Scientist: The target is an outer membrane protein beta-barrel domain-containing protein from Shewanella: MKKLSLVAVSLLSALVAGQASAAADTTGFYVGGALNRVAVDVFDDSDTGTGFGVYGGYNFNEWFGLEANLFATADLGDSDTDVTAGALTFTPKFTLQINDMFSAYAKVGVASMAMNFDGFGFDEDFTGFGWTYGVGINAAVTEHLNVRFSYDVTTGDLDADHSYLNVNDIDTDMKQLAIGVHYQF

The starting minibinder is: PSYSAREEFLETVREAAELAMPVLRRFLEEFGVDGEDEIIDFFEDMIDDVIDELEDAFEEAER

Modelled complex:
């Protein structure tokens, strides 16, 4: 948790220090994949682990696009429990070009969230709708190949799908620090 | 998938992630970000952990 937060703060600070310049043309579809470190906060508890995802979207111009993202975590639980989490997000994305290679973006939108808990003889699925927001740095390595470094927060209330108990409104935060690669058509 | 196809996929994922690391270092140096070594170590550890998780998942599926 501390290392994830330190890295996120450092990257966010670099984004604030950046200056806008004339943008490179990035119009068109893109598709890629990402590896992440994920922290899932449920009430006062936090679990960290690894995750991976795929993302894609369409940049309408140099400052505006739409993105879909689907990610899932590896098992975040201990030896007695299995915990996995994930979300499907849809976000407007707003980009500010820093120089010919680097740009900064922010995205905000909606998320369909899911989590599974399997332990102590129970196997429960939790789902819900939430909000997602994130920031990142994009680097145009070639005319088509891009690298991304991002920090995303996805938050919402989850409910048990087949609860035999009245377990509702589970306040859940999913924080991702990610590195990704995508192809811009 | 054959053993060769699995190995090629994992190597491709590692190569793509390692392509990104010099780009990250260039960004951190260009904009004078404090804690460059810690940030690089964090992402390198993350890449290794994800690759290990993927490799373990493939081995479990083959057993």
């Amino acid at each position: 948790m501390k290392k994830l937060s330190l890295v996120a703060v450092s990257l966010l600070s670099a984004l604030v220090a950046g200056q806008a310049s004339a943008a490179a043309d990035t119009t068109g579809f893109y598709v890629g994949g990402a590896l992440n470190r994920v922290a899932v906060d449920v009430f006062d508890d936090s679990d960290t682990g690894t995750g991976f995802g795929v993302y894609g979207g369409y940049n309408f111009n140099e400052w505006f696009g739409l993105e879909a993202n689907l990610f899932a975590t590896a098992d975040l639980g201990d030896s007695d429990t299995d915990v996995t989490a994930g979300a499907l997000t849809f976000t407007p994305k707003f980009t500010l070009q820093i120089n010919d290679m680097f740009s900064a973006y922010a995205k905000v939108g909606v998320a369909s969230m899911a989590m599974n808990f399997d332990g102590f003889g129970f196997d429960e699925d939790f789902t819900g709708f939430g909000w997602t927001y994130g920031v990142g740095i994009n680097a145009a390595v070639t005319e088509h190949l891009n690298v991304r470094f991002s920090y995303d927060v996805t938050t919402g209330d989850l409910d048990a799908d087949h609860s035999y108990l009245n377990v509702n409104d589970i306040d859940t935060d999913m924080k991702q620090l990610a590195i990704g690669v995508h192809y811009q058509f | 998938p054959s053993y060769s196809a699995r190995e090629e996929f994992l190597e491709t994922v590692r190569e793509a992630a390692e392509l990104a690391m010099p780009v990250l270092r260039r960004f951190l140096e260009e904009f004078g970000v404090d804690g460059e070594d810690e940030i690089i170590d964090f992402f390198e550890d993350m890449i290794d952990d994800v690759i290990d998780e993927l490799e373990d998942a493939f081995e479990e599926a083959e057993r």

Colleague: Every structure and outcome here is a computed prediction, not a measurement.

Scientist: Should V50N with E53S be considered a gain-of-binding mutant?

Colleague: Yes, it is predicted to gain binding, and becomes the running best. On binder helix 2, Asn50 keeps valine's contacts with target Leu35 and Thr50, adds Phe52, and hydrogen-bonds to the Asn36 backbone. Binder Glu53 rests on target Ala74, whereas Ser53 hydrogen-bonds to target Thr50 and touches Phe52. Short polar side chains seem to suit this patch, though neither edit earns the credit alone.

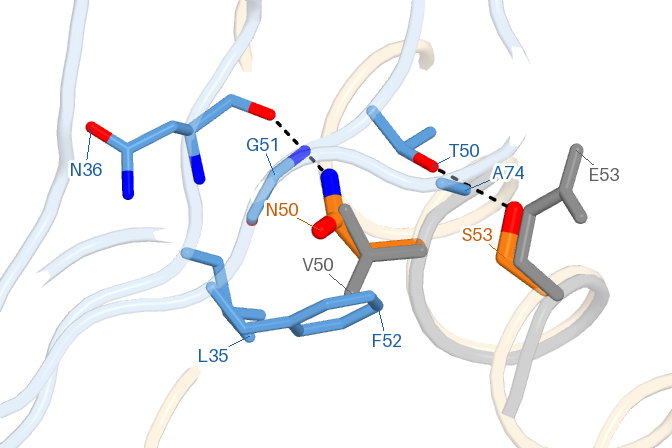
V50N and E53S, with old side chains gray and new ones orange, beside target Leu35, Asn36, Thr50 and Phe52 in blue. The close-ups each come from a single predicted structure, whose polar contacts are dashed; only those that persist from model to model count as bonds in the text.

Scientist: Does N50V with S53L reduce the binder's affinity?

Colleague: Yes, predicted affinity falls sharply, and no reliable binding arrangement emerges. Neither valine nor leucine can make the side-chain hydrogen bonds to target Asn36 and Thr50. The starting design docks with Val50, so Leu53 or the combination may be the problem.

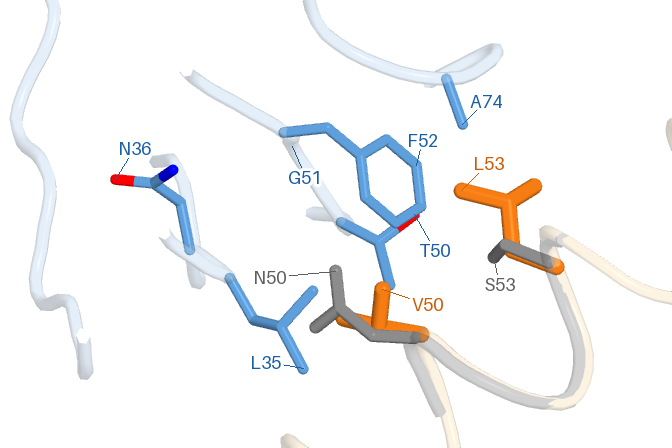
N50V and S53L overlaid on the earlier pose, near target Asn36, Thr50 and Phe52.

Scientist: Tell me whether F27I with D49Y binds better or worse than the running best.

Colleague: Far worse, by prediction, with the binder's placement uncertain. Phe27, on binder helix 1, ordinarily lies against target Ala14, Phe102 and Ile137, while binder Asp49 forms a salt bridge with target Arg37. Isoleucine offers less surface and tyrosine has no charge, so both helices may lose an anchor.

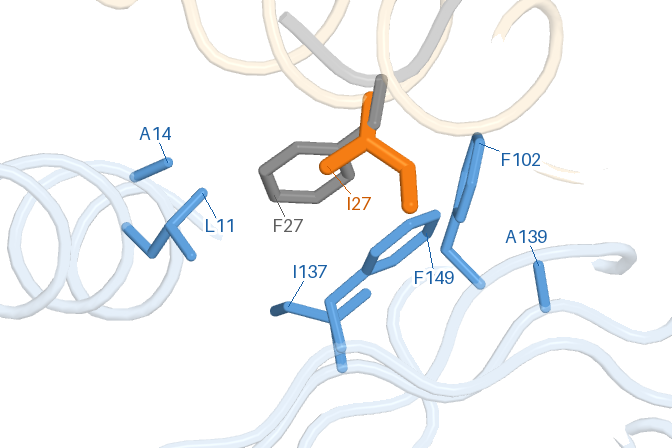
F27I overlaid on the earlier pose, near target Ala14, Phe102 and Ile137.

Scientist: How do L19V and F42A alter the interaction?

Colleague: The modelled interaction is diminished. Binder Leu19 touches target Leu145, but Val19 has no steady partner. Binder Phe42 covers target Lys3, Leu4, Val7 and Leu177, while Ala42 reaches only Lys3. Helix 2 gains contacts near the target's N-terminus, but helix 1 loses its hold on target Leu35, Met101 and Val147, apparently a poor trade.

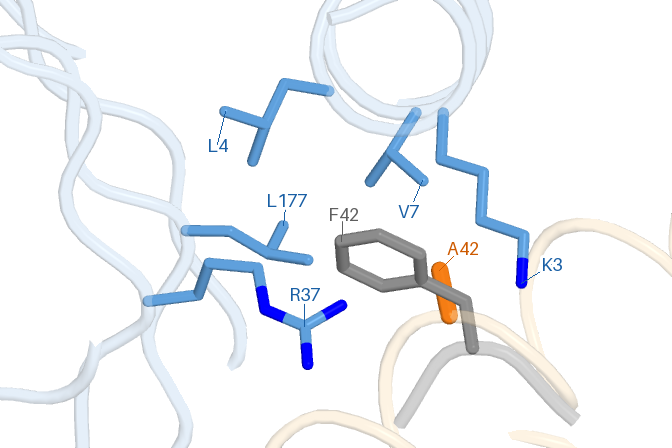
F42A beside target Lys3, Leu4, Val7 and Leu177.

Scientist: Explain what N50P, S53D and E62N do to binding.

Colleague: They severely impair predicted binding, leaving no dependable pose. Proline cannot replace the hydrogen bond from binder Asn50 to target Asn36 and may distort helix 2. Aspartate brings a charge to where binder Ser53 meets target Thr50 and Phe52. Binder Glu62 has no stable contact to lose.

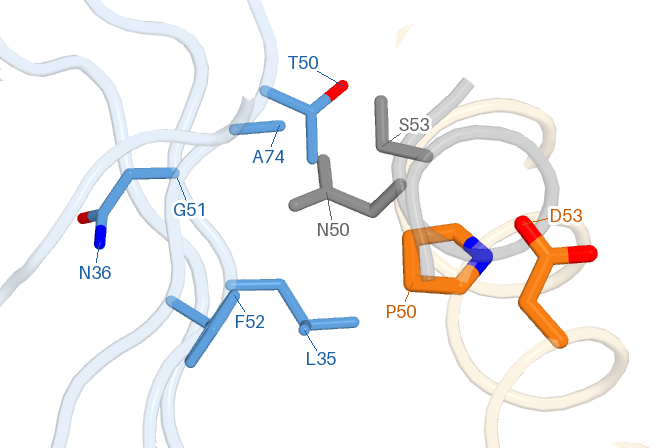
N50P and S53D beside target Asn36, Thr50 and Phe52.

Scientist: If the binder carried M21W, F42M and S53Y, would binding get stronger?

Colleague: No, it is expected to weaken greatly, and the mutant cannot be placed with confidence. Binder Met21 only grazes target Ile179, so the other edits are likelier causes. Methionine removes the ring lying against target Leu4, Val7 and Leu177, and tyrosine may be too large for serine's place beside target Thr50.

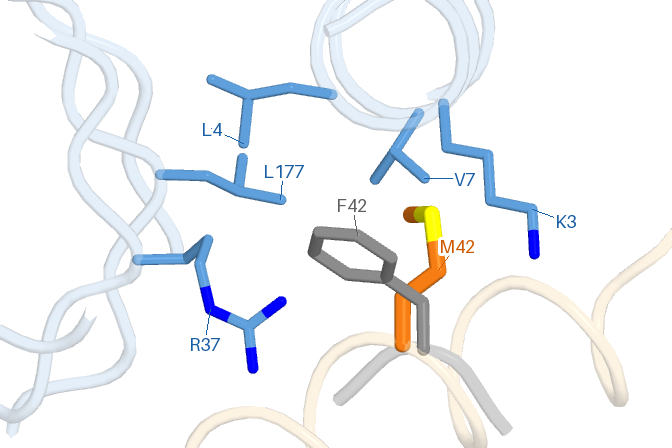
F42M overlaid on the earlier pose, near target Leu4, Val7 and Leu177.

Scientist: Do R26D, N50F and L54Q make a gain-of-binding mutant?

Colleague: No, the computed loss is large, with no clear docking position. In the running best, binder Arg26 leans on target Met101 and binder Leu54 on target Phe52. Short, charged aspartate and polar glutamine probably suit those nonpolar partners less well, while binder Phe50 cannot offer asparagine's hydrogen bond.

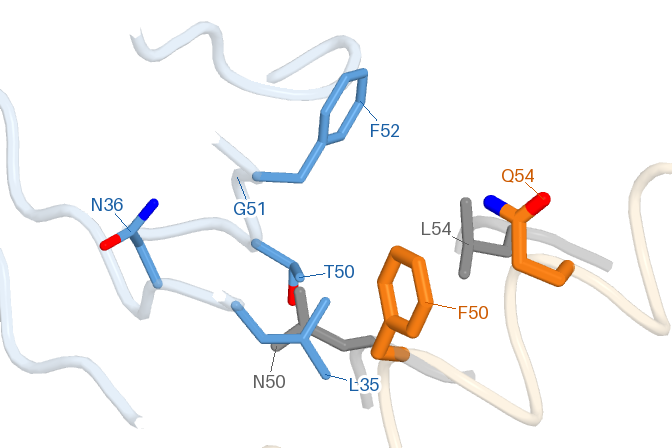
N50F and L54Q beside target Leu35, Asn36 and Phe52.

Scientist: Does P1S with D56K reduce affinity?

Colleague: No, predicted affinity seems to increase, and this becomes the running best. Neither binder position steadily touches the target before or after, and binder Asn50 loses contact with target Phe52. The contacts don't explain the gain.

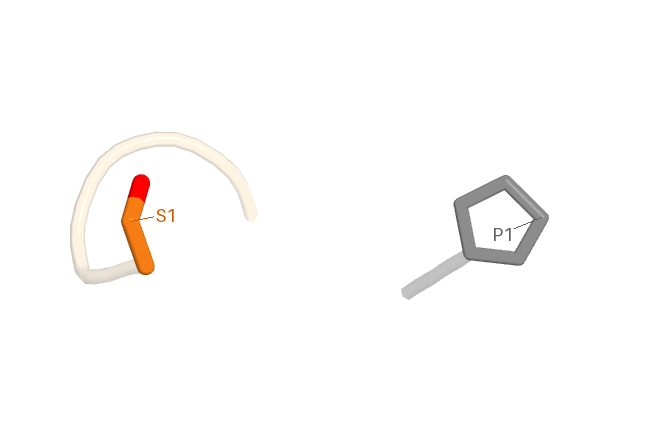
P1S, with the old binder overlaid on the new pose and no target residue close enough to draw.

Scientist: Do I39P, F43Y, N50R and S53Y leave binding better or worse?

Colleague: Much worse in the prediction, which gives no trustworthy pose. Binder Ile39 touches target Ser10, and proline there could disrupt helix 2. Binder Phe43, against target Leu11, Leu177 and Ile179, acquires a hydroxyl. Bulky arginine and tyrosine replace the compact residues bonding to target Asn36 and Thr50. The effects cannot be separated here.

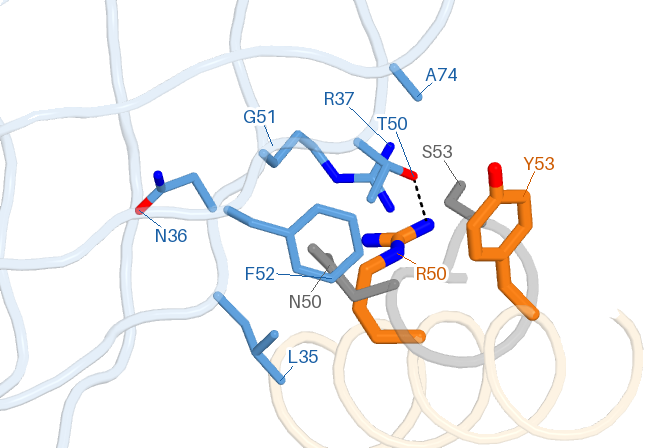
N50R and S53Y beside target Asn36, Arg37, Thr50 and Phe52.

Scientist: State how E7K, M21L and F43Y alter the interaction.

Colleague: The predicted interaction is enhanced, and all three edits carry forward. Binder Tyr43 stays on target Leu177 and Ile179 but leaves Leu11. Binder position 7 has no steady contact either way, and Leu21 loses methionine's faint touch on target Ile179. Binder Ala20 also leaves target Val147. None of this explains the gain, but it suggests F43Y alone is not the previous mutant's problem.

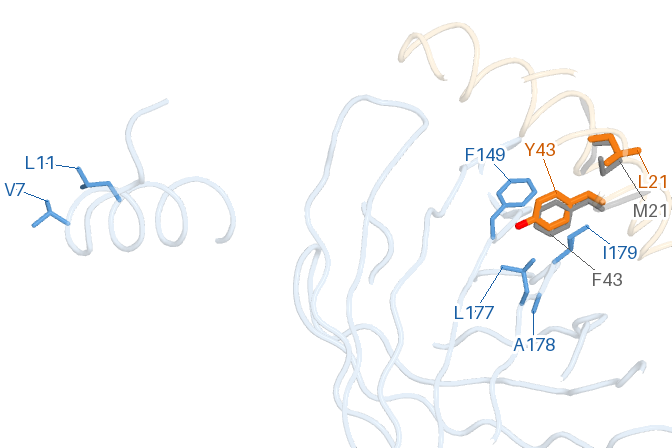
F43Y and M21L with target Phe149, Leu177 and Ile179.

Scientist: What do V23W and F42W do to binding?

Colleague: They impair modelled binding. In the running best, binder Val23 touches only target Met101, and Trp23 adds target Ala139, Val141 and Val147. Binder Phe42 now touches only target Leu177, and Trp42 adds target Lys3, Leu4, Val7 and Arg37. Despite further gains elsewhere, binder Glu30 comes off target Phe102 and binder Ile47 off target Ile179. The large rings may shift how the helices sit, so more contact need not mean a better fit.

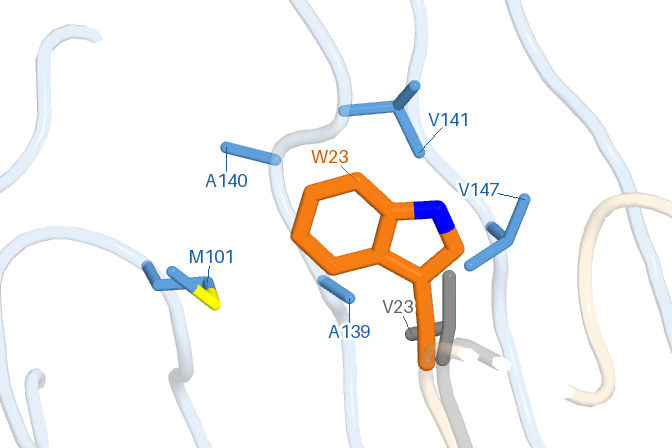
V23W, with the old binder overlaid on the new pose, near target Met101, Ala139, Val141 and Val147.

Scientist: Would binding get stronger with V23I, L24D and M46I?

Colleague: No, it is predicted to weaken drastically, with no settled pose. Binder Leu24 sits on target Phe149, where burying aspartate's charge would probably be costly. Binder Met46 spans target Asn36, Arg37, Ala178 and Ile179, a reach that branched isoleucine may lack. V23I, beside target Met101, is chemically milder.

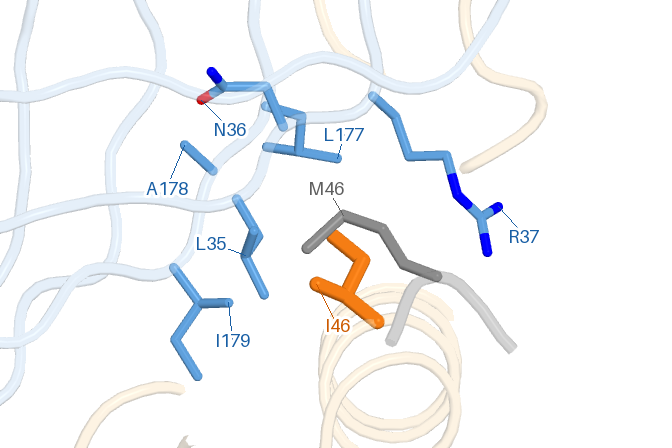
M46I beside target Asn36, Arg37, Ala178 and Ile179.

Scientist: Should R6Q, L10I, E15R and E62N together count as a gain of binding?

Colleague: Yes, a predicted gain, making this the running best. None of these binder positions has a lasting target contact, before or after. Binder Tyr43 picks up target Phe149, so the benefit may be indirect, but its source is unclear.

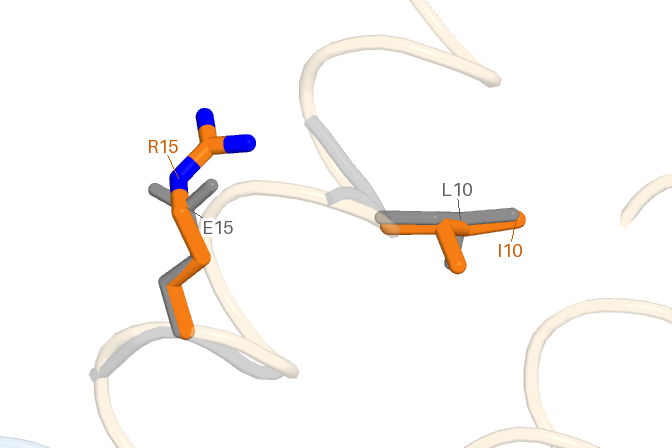
E15R and L10I, with no target residue close enough to draw.

Scientist: Does L24W with D45E reduce affinity?

Colleague: Yes, computed affinity seems to decrease. Binder Trp24 keeps leucine's contact with target Phe149 and adds Ile137, while binder residue 45 only brushes target Arg37 in either form. However, binder Tyr43 loses target Phe149, and binder Met46 loses target Ala178. Tryptophan may crowd its neighbours.

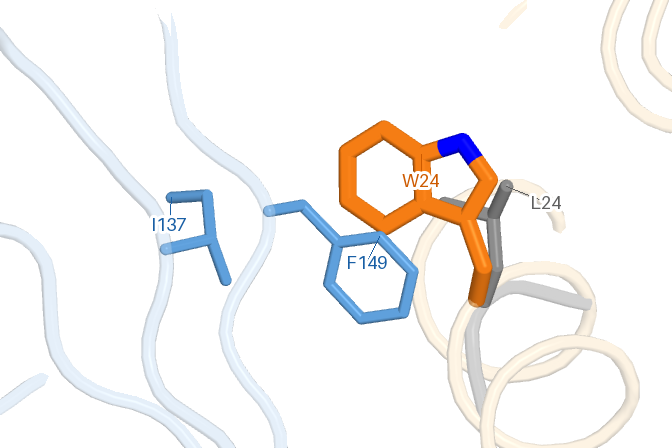
L24W beside target Ile137 and Phe149.

Scientist: Is F27L with M46F better or worse than the running best?

Colleague: Far worse for predicted binding, and no convincing complex forms. Leucine removes the binder ring lying on target Phe102 and Ile137. Phenylalanine puts a rigid ring where flexible methionine fits against target Arg37, Ala178 and Ile179. Both edits stay hydrophobic, which suggests shape matters at one or both sites.

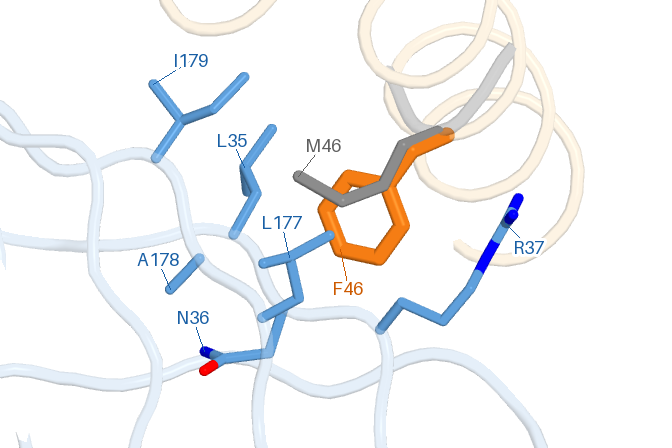
M46F overlaid on the earlier pose, near target Arg37, Ala178 and Ile179.

Scientist: Which design is best overall?

Colleague: The one carrying P1S, R6Q, E7K, L10I, E15R, M21L, F43Y, V50N, E53S, D56K and E62N. It is predicted to bind far better than the start, with a confidently modelled interface: SSYSAQKEFIETVRRAAELALPVLRRFLEEFGVDGEDEIIDFYEDMIDDNIDSLEKAFEEANR

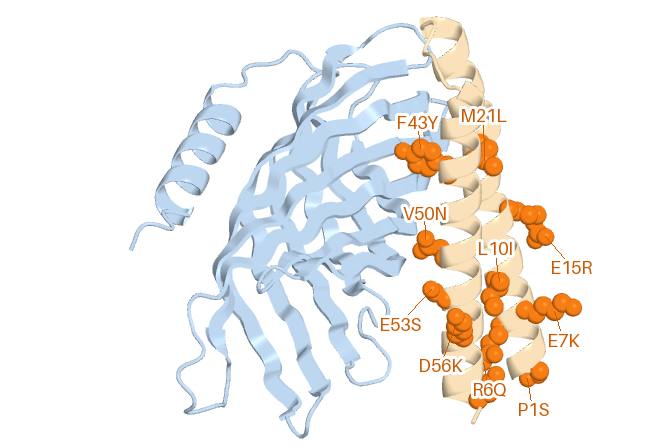
The final complex, with the target pale blue, the binder pale orange and side chains that differ from the start as orange spheres.

Scientist: What does this target want from a binder?

Colleague: The predictions favor a fitted hydrophobic face with a few polar anchors. On helix 1, that means aromatic Phe27 and Phe31 around target Phe102, and modest nonpolar Ala20 and Leu24 on target Phe149. On helix 2, it means aromatic Phe42 and Tyr43, flexible Met46 and aliphatic Ile47 along target Leu177 to Ile179, plus binder Leu54 on target Phe52.

The favored anchors are compact binder Asn50 and Ser53, hydrogen-bonding to target Asn36 and Thr50, along with binder Asp49 pairing with target Arg37 and binder Glu30 bonding to target Asn99.

The predictions disfavor prolines within helix 2, bulky or nonpolar replacements at binder positions 50 and 53, charges against hydrophobic patches, removing the rings at 27 or 42, and adding tryptophans to the interface. Every mutant combines edits, so each preference for a single position remains an inference.